# Minibinder replacements against the PB1 domain of Auxin response factor 5

The target was the PB1 domain of Auxin response factor 5 from Arabidopsis thaliana.

Target sequence: RTYTKVQKTGSVGRSIDVTSFKDYEELKSAIECMFGLEGLLTHPQSSGWKLVYVDYESDVLLVGDDPWEEFVGCVRCIRILSPTE

Starting binder sequence: QVIFDEKVTEDEADDIVEEIAREEYPDLSPEEVMNKIQFFEEEEGLYPFALQLPNGEWLTFIILLQ

Computed backbone of the complex, before any changes:
Amino acid sequence: RTYTKVQKTGSVGRSIDVTSFKDYEELKSAIECMFGLEGLLTHPQSSGWKLVYVDYESDVLLVGDDPWEEFVGCVRCIRILSPTE
Amino acid sequence: QVIFDEKVTEDEADDIVEEIAREEYPDLSPEEVMNKIQFFEEEEGLYPFALQLPNGEWLTFIILLQ
């Protein structure tokens, strides 16, 4: 499959091709634009919003902790977590 | 609204979404096709999504999960 689901509770989910981005900054900016969260995913400690993903082993991990190329190779889906989640 | 009667795995449901979208838009790039799909929250055993038709209306689908 050529897409990755991006979901947030209470919103319609979208699909993206993570390989079309060159780094986490581009990815986070695109997701912010899709969901109306501009600036909130790039400053998670102040905003309380988190961007997580599920890998092929079904583990839930923070987006941004690993080298970009490793992330692209193991991401199955992405979830946006609000401050209350 | 279209309901699939055969129960499938979530990976199979993901593949069905891509197949349906590519059949409707064979000439669009993968990035462009993705703008035609929206996912609704899954409920137990249900995989709901929508595809935008060329006339701009949205057609909803439900896939049954195993």

Every structure and binding outcome described here was computed rather than measured.

## Trial 1: p.Phe39Leu

In the starting design, binder Phe39 on the first strand lay against target Tyr3, Lys5, Gly13, Arg14 and Ser15, and its backbone hydrogen-bonded to that of Gly13. The replacement p.Phe39Leu was predicted to be strongly deleterious. No reliable complex emerged, possibly because leucine could not cover the surface spanned by a flat aromatic ring.

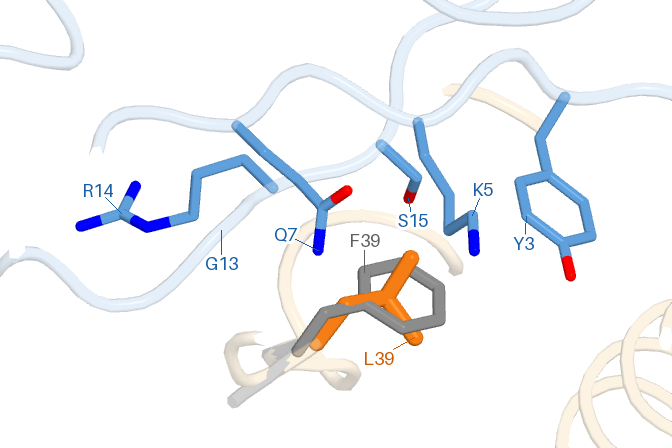
Binder p.Phe39Leu is overlaid on the earlier pose near target Tyr3, Lys5 and Gly13, with the old side chain gray, the new one orange and target residues blue. Dashes in these pictures mark polar contacts in a single prediction; the text goes by what most predictions agree on, which may be fewer bonds.

## Trial 2: p.Glu18Ala and p.Phe39Glu

This trial combined p.Phe39Glu, at the same strand position, with p.Glu18Ala in the first helix. Binder Glu18 had hydrogen-bonded to target Thr2 and rested against Thr2 and Tyr3. The pair was predicted to be highly deleterious, and the binder's placement became uncertain. Exchanging a packed ring for a charge may have been costly, but that could not be separated from the loss of the Glu18 side chain.

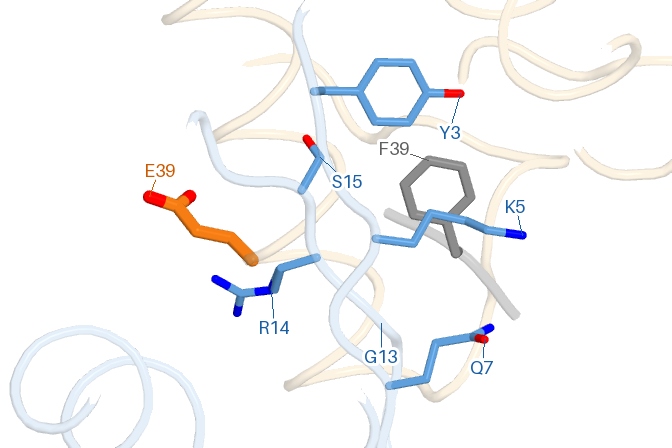
Binder p.Phe39Glu is superimposed on the earlier pose beside target Tyr3, Lys5 and Ser15.

## Trial 3: p.Glu41Met

The replacement p.Glu41Met altered a binder loop residue that hydrogen-bonded to the backbone of target Gly10. A large deleterious effect was predicted, with no dependable bound arrangement. Methionine is similar to glutamate in length but is a poor hydrogen-bond acceptor, suggesting that this site needed the carboxylate.

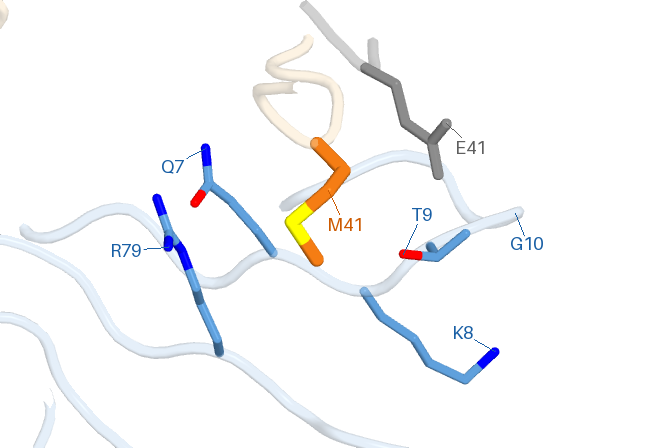
Binder p.Glu41Met is shown with target Thr9, Gly10 and Arg79.

## Trial 4: p.Gln38Arg

Binder Gln38, on the first strand, rested on target Val12. Lengthening it through p.Gln38Arg was predicted to be severely deleterious, and the complex could not be modelled with confidence. A positive charge was plausibly a poor match for a nonpolar valine with target Arg14 nearby.

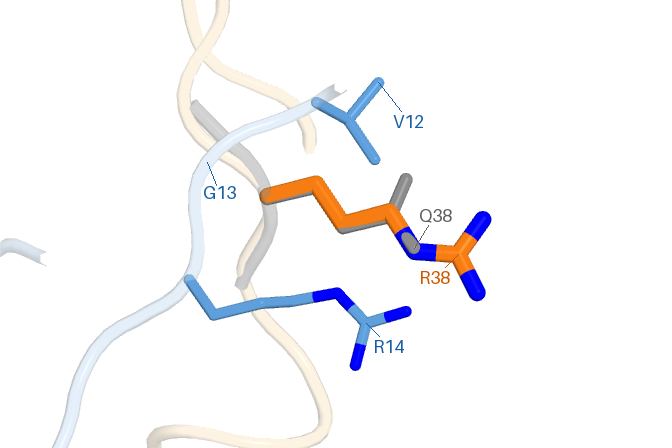
Binder p.Gln38Arg is laid over the earlier pose near target Val12 and Arg14.

## Trial 5: p.Met34His and p.Gln38Pro

Here p.Gln38Pro, opposite target Val12, accompanied p.Met34His in the second helix. Binder Met34 had touched target Tyr3, Ser15, Ile16 and Asp17, with a backbone hydrogen bond to Ser15. Together they were predicted to be strongly deleterious, leaving no trustworthy contacts to inspect. Proline lacks an amide hydrogen and may have distorted the strand, although this trial isolated neither replacement.

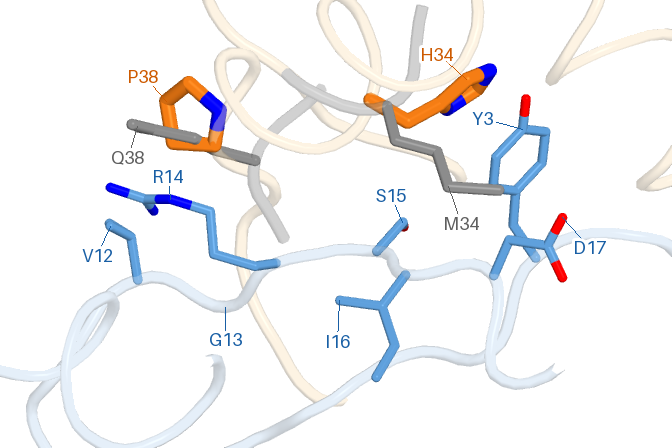
Binder p.Met34His and p.Gln38Pro appear with target Tyr3, Val12 and Ser15.

## Trial 6: p.Gln38Leu

The replacement p.Gln38Leu again changed the binder glutamine lying on target Val12. It was predicted to be strongly beneficial, and the variant displaced the starting design as the current lead. Leu38 still contacted Val12, so no new partner accounted for the gain. A branched hydrocarbon probably suited valine better than polar glutamine or charged arginine, while preserving a normal strand backbone.

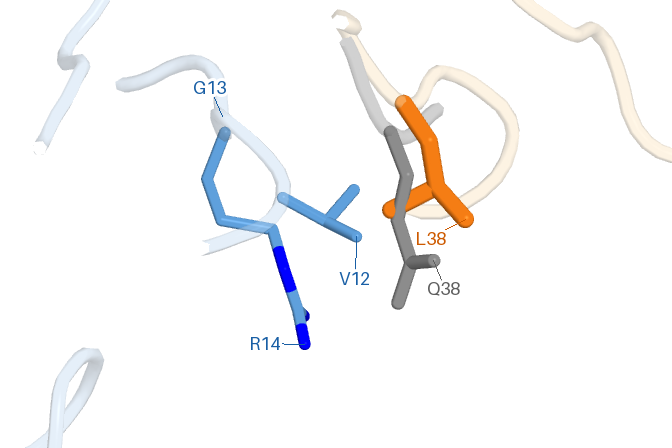
Binder p.Gln38Leu is shown beside target Val12, Gly13 and Arg14.

## Trial 7: p.Glu41Arg

In the current lead, binder Glu41 touched target Thr9 and hydrogen-bonded to the Gly10 backbone. Reversing its charge with p.Glu41Arg was predicted to be highly deleterious. As with methionine, no convincing complex formed, consistent with a need for an acidic hydrogen-bond acceptor in this loop.

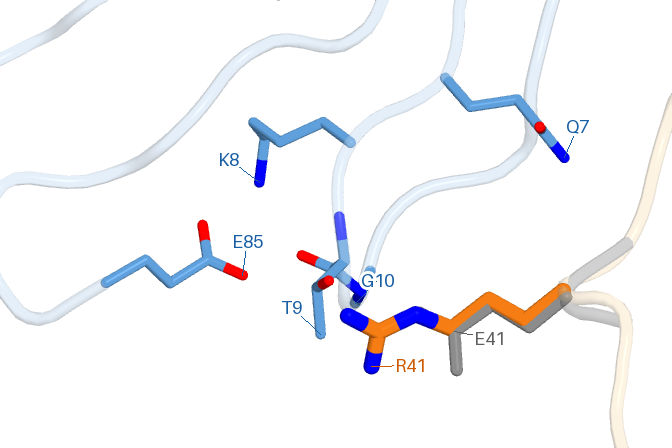
Binder p.Glu41Arg is overlaid on the earlier pose near target Lys8, Thr9 and Gly10.

## Trial 8: p.Asp11Lys and p.Asp15Leu

Binder Asp11 and Asp15, a turn apart on the first helix, formed salt bridges with target Arg1, and Asp11 also had a backbone hydrogen bond to it. The combination of p.Asp11Lys and p.Asp15Leu was predicted to be severely deleterious. The binding geometry was unresolved. Removing both acids while adding a positive charge probably made this patch inhospitable to arginine.

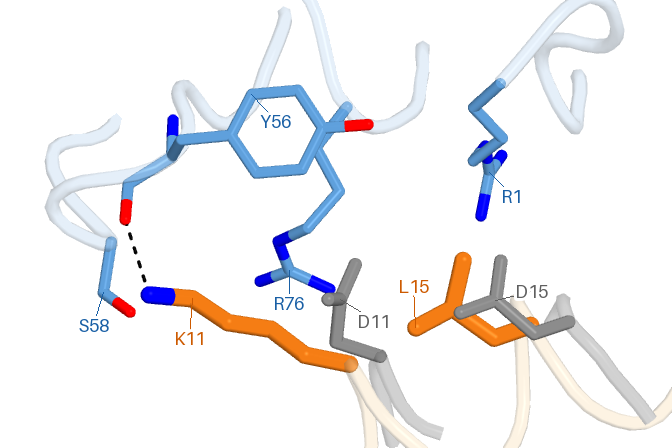
Binder p.Asp11Lys and p.Asp15Leu are shown with target Arg1 and Arg76.

## Trial 9: p.Arg22Pro

The replacement p.Arg22Pro affected a binder residue in the first helix that only grazed target Thr2. Its predicted effect was strongly deleterious, and the binder could not be reliably positioned. So slight a contact hardly explained the result. More likely, proline disturbed the helix that presented the acidic side chains to the target.

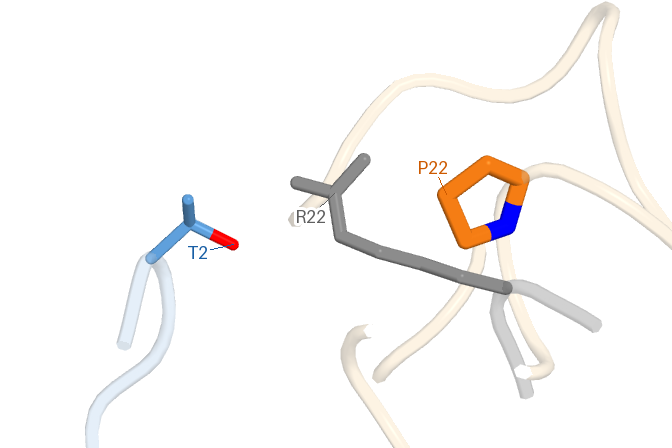
Binder p.Arg22Pro is superimposed on the earlier pose beside target Thr2.

## Trial 10: p.Asp14Ser and p.Asp15Glu

This trial paired p.Asp14Ser with p.Asp15Glu in the first helix. Binder Asp14 had lain against target Arg1, formed salt bridges with Arg1 and Lys5, and made a backbone hydrogen bond to Tyr3. Binder Asp15 had also paired with Arg1. The changes were predicted to be highly deleterious and gave no credible pose. Lost charge at position 14 was a plausible cause, though the longer acid at position 15 may have contributed.

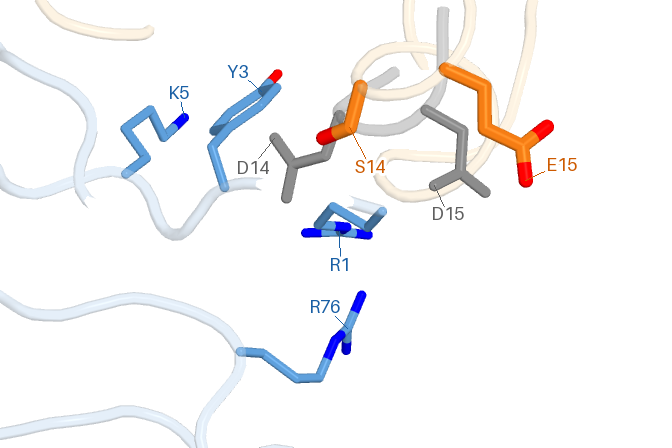
Binder p.Asp14Ser and p.Asp15Glu appear near target Arg1, Tyr3 and Lys5.

## Trial 11: p.Asp14Phe

With p.Asp14Phe, the binder acid linking target Arg1 and Lys5 was changed alone. A strongly deleterious outcome was predicted, without a dependable model of the complex. Phenylalanine cannot form salt bridges, and its bulk may also have crowded the basic side chains.

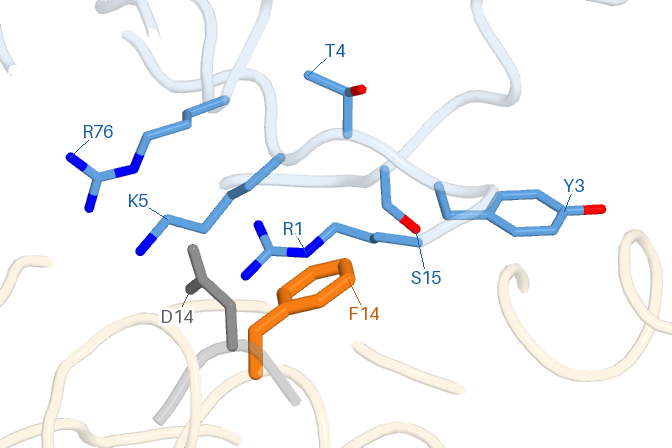
Binder p.Asp14Phe is shown among target Arg1, Tyr3 and Lys5.

## Trial 12: p.Tyr47Ile

Binder Tyr47, on the second strand, hydrogen-bonded to target Lys5. The replacement p.Tyr47Ile was predicted to be severely deleterious. Ile47 only brushed Lys5, binder Glu10 and Asp14 lost their salt bridges to that lysine, and Asp14 lost its backbone hydrogen bond to target Tyr3. Glu10 paired with target Arg76 instead, while binder Pro30 and Val33 gained contact with Tyr3. The tyrosine may therefore have helped organize a network around Lys5 whose loss the new contacts could not offset.

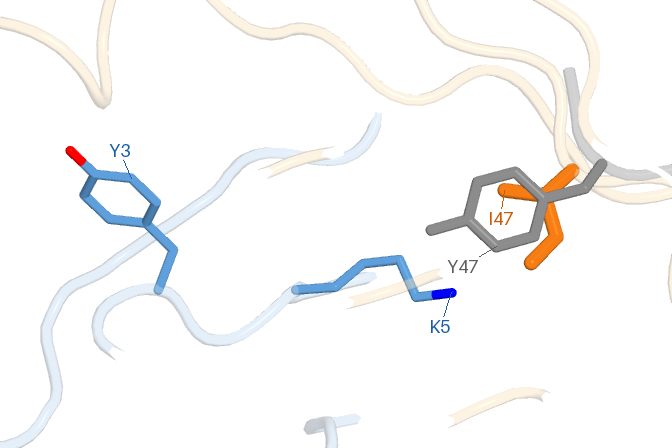
Binder p.Tyr47Ile is shown with target Tyr3 and Lys5.

## Trial 13: p.Tyr47Lys

The same binder tyrosine, a hydrogen-bond partner of target Lys5, underwent p.Tyr47Lys. This was predicted to be strongly deleterious, and no reliable arrangement was found. The new lysine offered no acceptor for target Lys5 and probably repelled it.

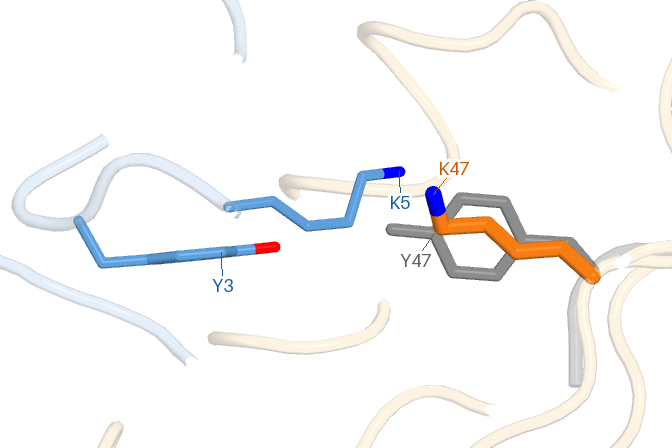
Binder p.Tyr47Lys is laid over the earlier pose near target Tyr3 and Lys5.

## Trial 14: p.Glu18Asn and p.Glu41His

Binder Glu18 contacted target Arg1, Thr2 and Tyr3 and hydrogen-bonded to Thr2, while binder Glu41 engaged target Thr9 and Gly10. Introducing p.Glu18Asn with p.Glu41His was predicted to be highly deleterious. The pose was too uncertain to interpret. Both new residues can hydrogen-bond, but they may have lacked the necessary charge or reach, and their separate effects remained unknown.

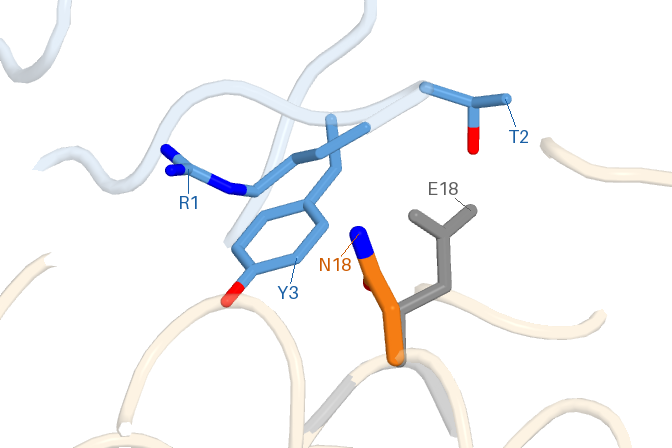
Binder p.Glu18Asn is overlaid on the earlier pose beside target Arg1, Thr2 and Tyr3.

## Trial 15: p.Val17Met and p.Phe39Tyr

This trial joined p.Val17Met, at a first-helix position lightly touching target Tyr3, with p.Phe39Tyr, at the ring covering target Tyr3, Lys5 and Gly13 through Ser15. The pair was predicted to be strongly deleterious.

Met17 still only skimmed Tyr3. Tyr39 lost contact with Tyr3, kept its other partners and added a hydrogen bond to Ser15. Binder Asp11 gained a salt bridge to target Arg76, but binder Asp14 and Met34 lost their backbone hydrogen bonds to the target, and binder Glu18 left target Arg1. The two larger side chains may have shifted their neighbours, though neither could be blamed individually.

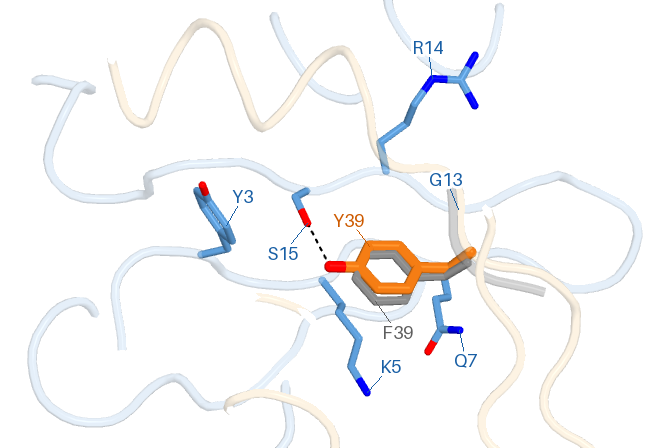
Binder p.Phe39Tyr appears with target Tyr3, Lys5, Gly13 and Ser15.

## Trial 16: p.Asp15Leu and p.Glu18Leu

The replacements p.Asp15Leu and p.Glu18Leu changed first-helix acids that had supplied a salt bridge to target Arg1 and hydrogen bonds to target Thr2, respectively. A large deleterious effect was predicted, with no well-defined complex. Leucine can make neither interaction, so this polar end of the target probably gained little from a hydrophobic surface.

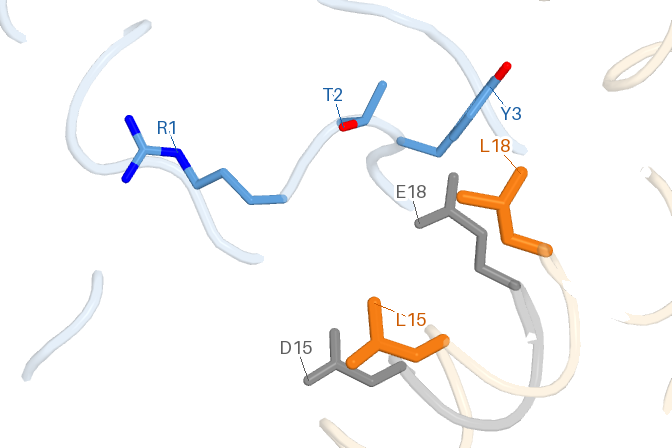
Binder p.Asp15Leu and p.Glu18Leu are shown near target Arg1, Thr2 and Tyr3.

## Trial 17: p.Met34His and p.Phe39Tyr

This trial joined p.Met34His with p.Phe39Tyr. In the current lead, binder Met34 touched target Tyr3, Ser15 and Ile16, with a backbone hydrogen bond to Ser15, and binder Phe39 covered target Tyr3, Lys5 and Gly13 through Ser15. The pair was predicted to be beneficial, and both replacements joined Leu38 in the current lead.

His34 lay against Tyr3 and hydrogen-bonded to Ser15. Tyr39 gave up Tyr3 but retained its other contacts, including backbone pairing with Gly13. Binder Pro30 now met Tyr3, and binder Glu31 and Phe40 gained backbone hydrogen bonds to target Tyr3 and Gln7, respectively. Binder Asp11 and Asp14 lost their backbone hydrogen bonds to the target, and binder Glu18 no longer rested on target Arg1.

Each replacement had earlier appeared in a deleterious pair. They may have complemented each other around Tyr3 and Ser15, or their earlier companions may have caused those losses.

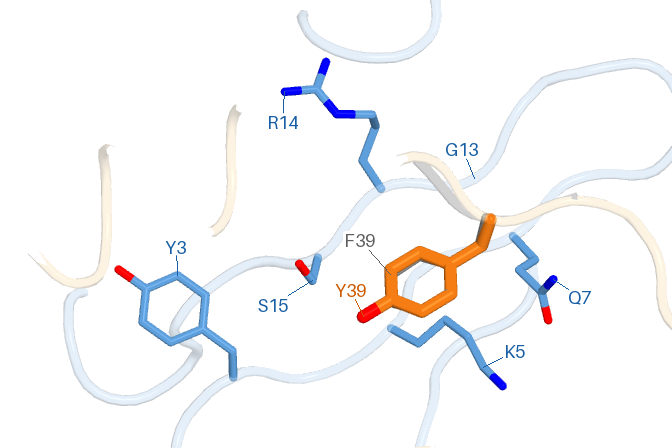
Binder p.Phe39Tyr is shown beside target Tyr3, Lys5, Arg14 and Ser15.

## Trial 18: p.Pro30Glu and p.Asn35Glu

In the second helix, binder Pro30 rested on target Tyr3, and binder Asn35 hydrogen-bonded to target Arg14. Together, p.Pro30Glu and p.Asn35Glu were predicted to be roughly neutral, so neither was carried forward. Glu30 kept the Tyr3 contact and added a hydrogen bond to target Thr2, while Glu35 made a backbone hydrogen bond to Arg14. Neither acid formed a salt bridge, which may explain why the added charge brought no clear advantage.

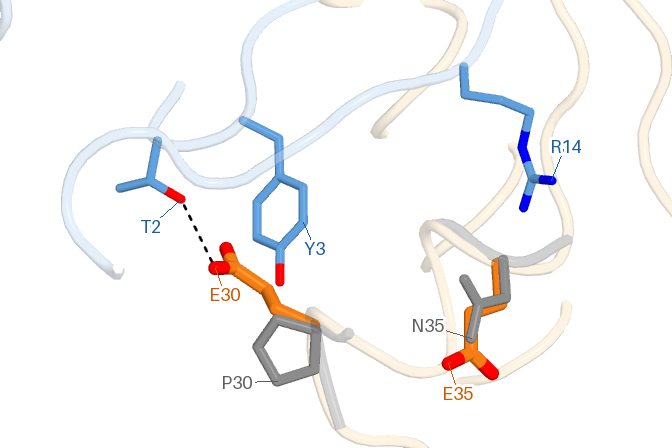
Binder p.Pro30Glu and p.Asn35Glu appear with target Thr2, Tyr3 and Arg14.

## The final design

The best design overall came from trial 17 and carried p.Met34His, p.Gln38Leu and p.Phe39Tyr. Relative to the start, this set was predicted to be strongly beneficial, and its interface was modelled with confidence.

Final binder sequence: QVIFDEKVTEDEADDIVEEIAREEYPDLSPEEVHNKILYFEEEEGLYPFALQLPNGEWLTFIILLQ

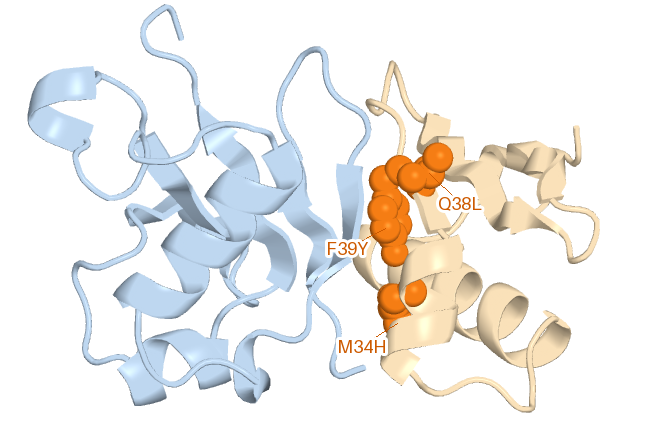
The whole final complex is shown with the target pale blue, the binder pale orange and the side chains that differ from the start as orange spheres.

## What this target wants from a binder

The predictions favored a binder strand paired with the backbone of target Gly13. At binder position 38 they favored nonpolar leucine against target Val12, the only single replacement that improved the design. At position 39 they favored an aromatic ring across target Lys5 and Gly13 through Ser15. Tyrosine was beneficial there only in combination with binder His34, which contacted target Tyr3 and Ser15.

Around this strand, the predictions favored acids facing the target's basic residues. Binder Asp11, Asp14 and Asp15 engaged target Arg1, while binder Glu10, Asp14 and Glu42 engaged target Lys5, supported by a hydrogen bond from binder Tyr47. Glutamate was also preferred at binder position 41, which formed a salt bridge with target Arg79 in the final model. Further acids at binder positions 30 and 35 were merely tolerated.

The changes to avoid, by these predictions, were stripping acids from the first helix's contact face, losing the ring at position 39, and placing positive charge at binder positions 38, 41 or 47. Proline was also disfavored at helical position 22, despite its minimal contact with the target, and possibly at strand position 38.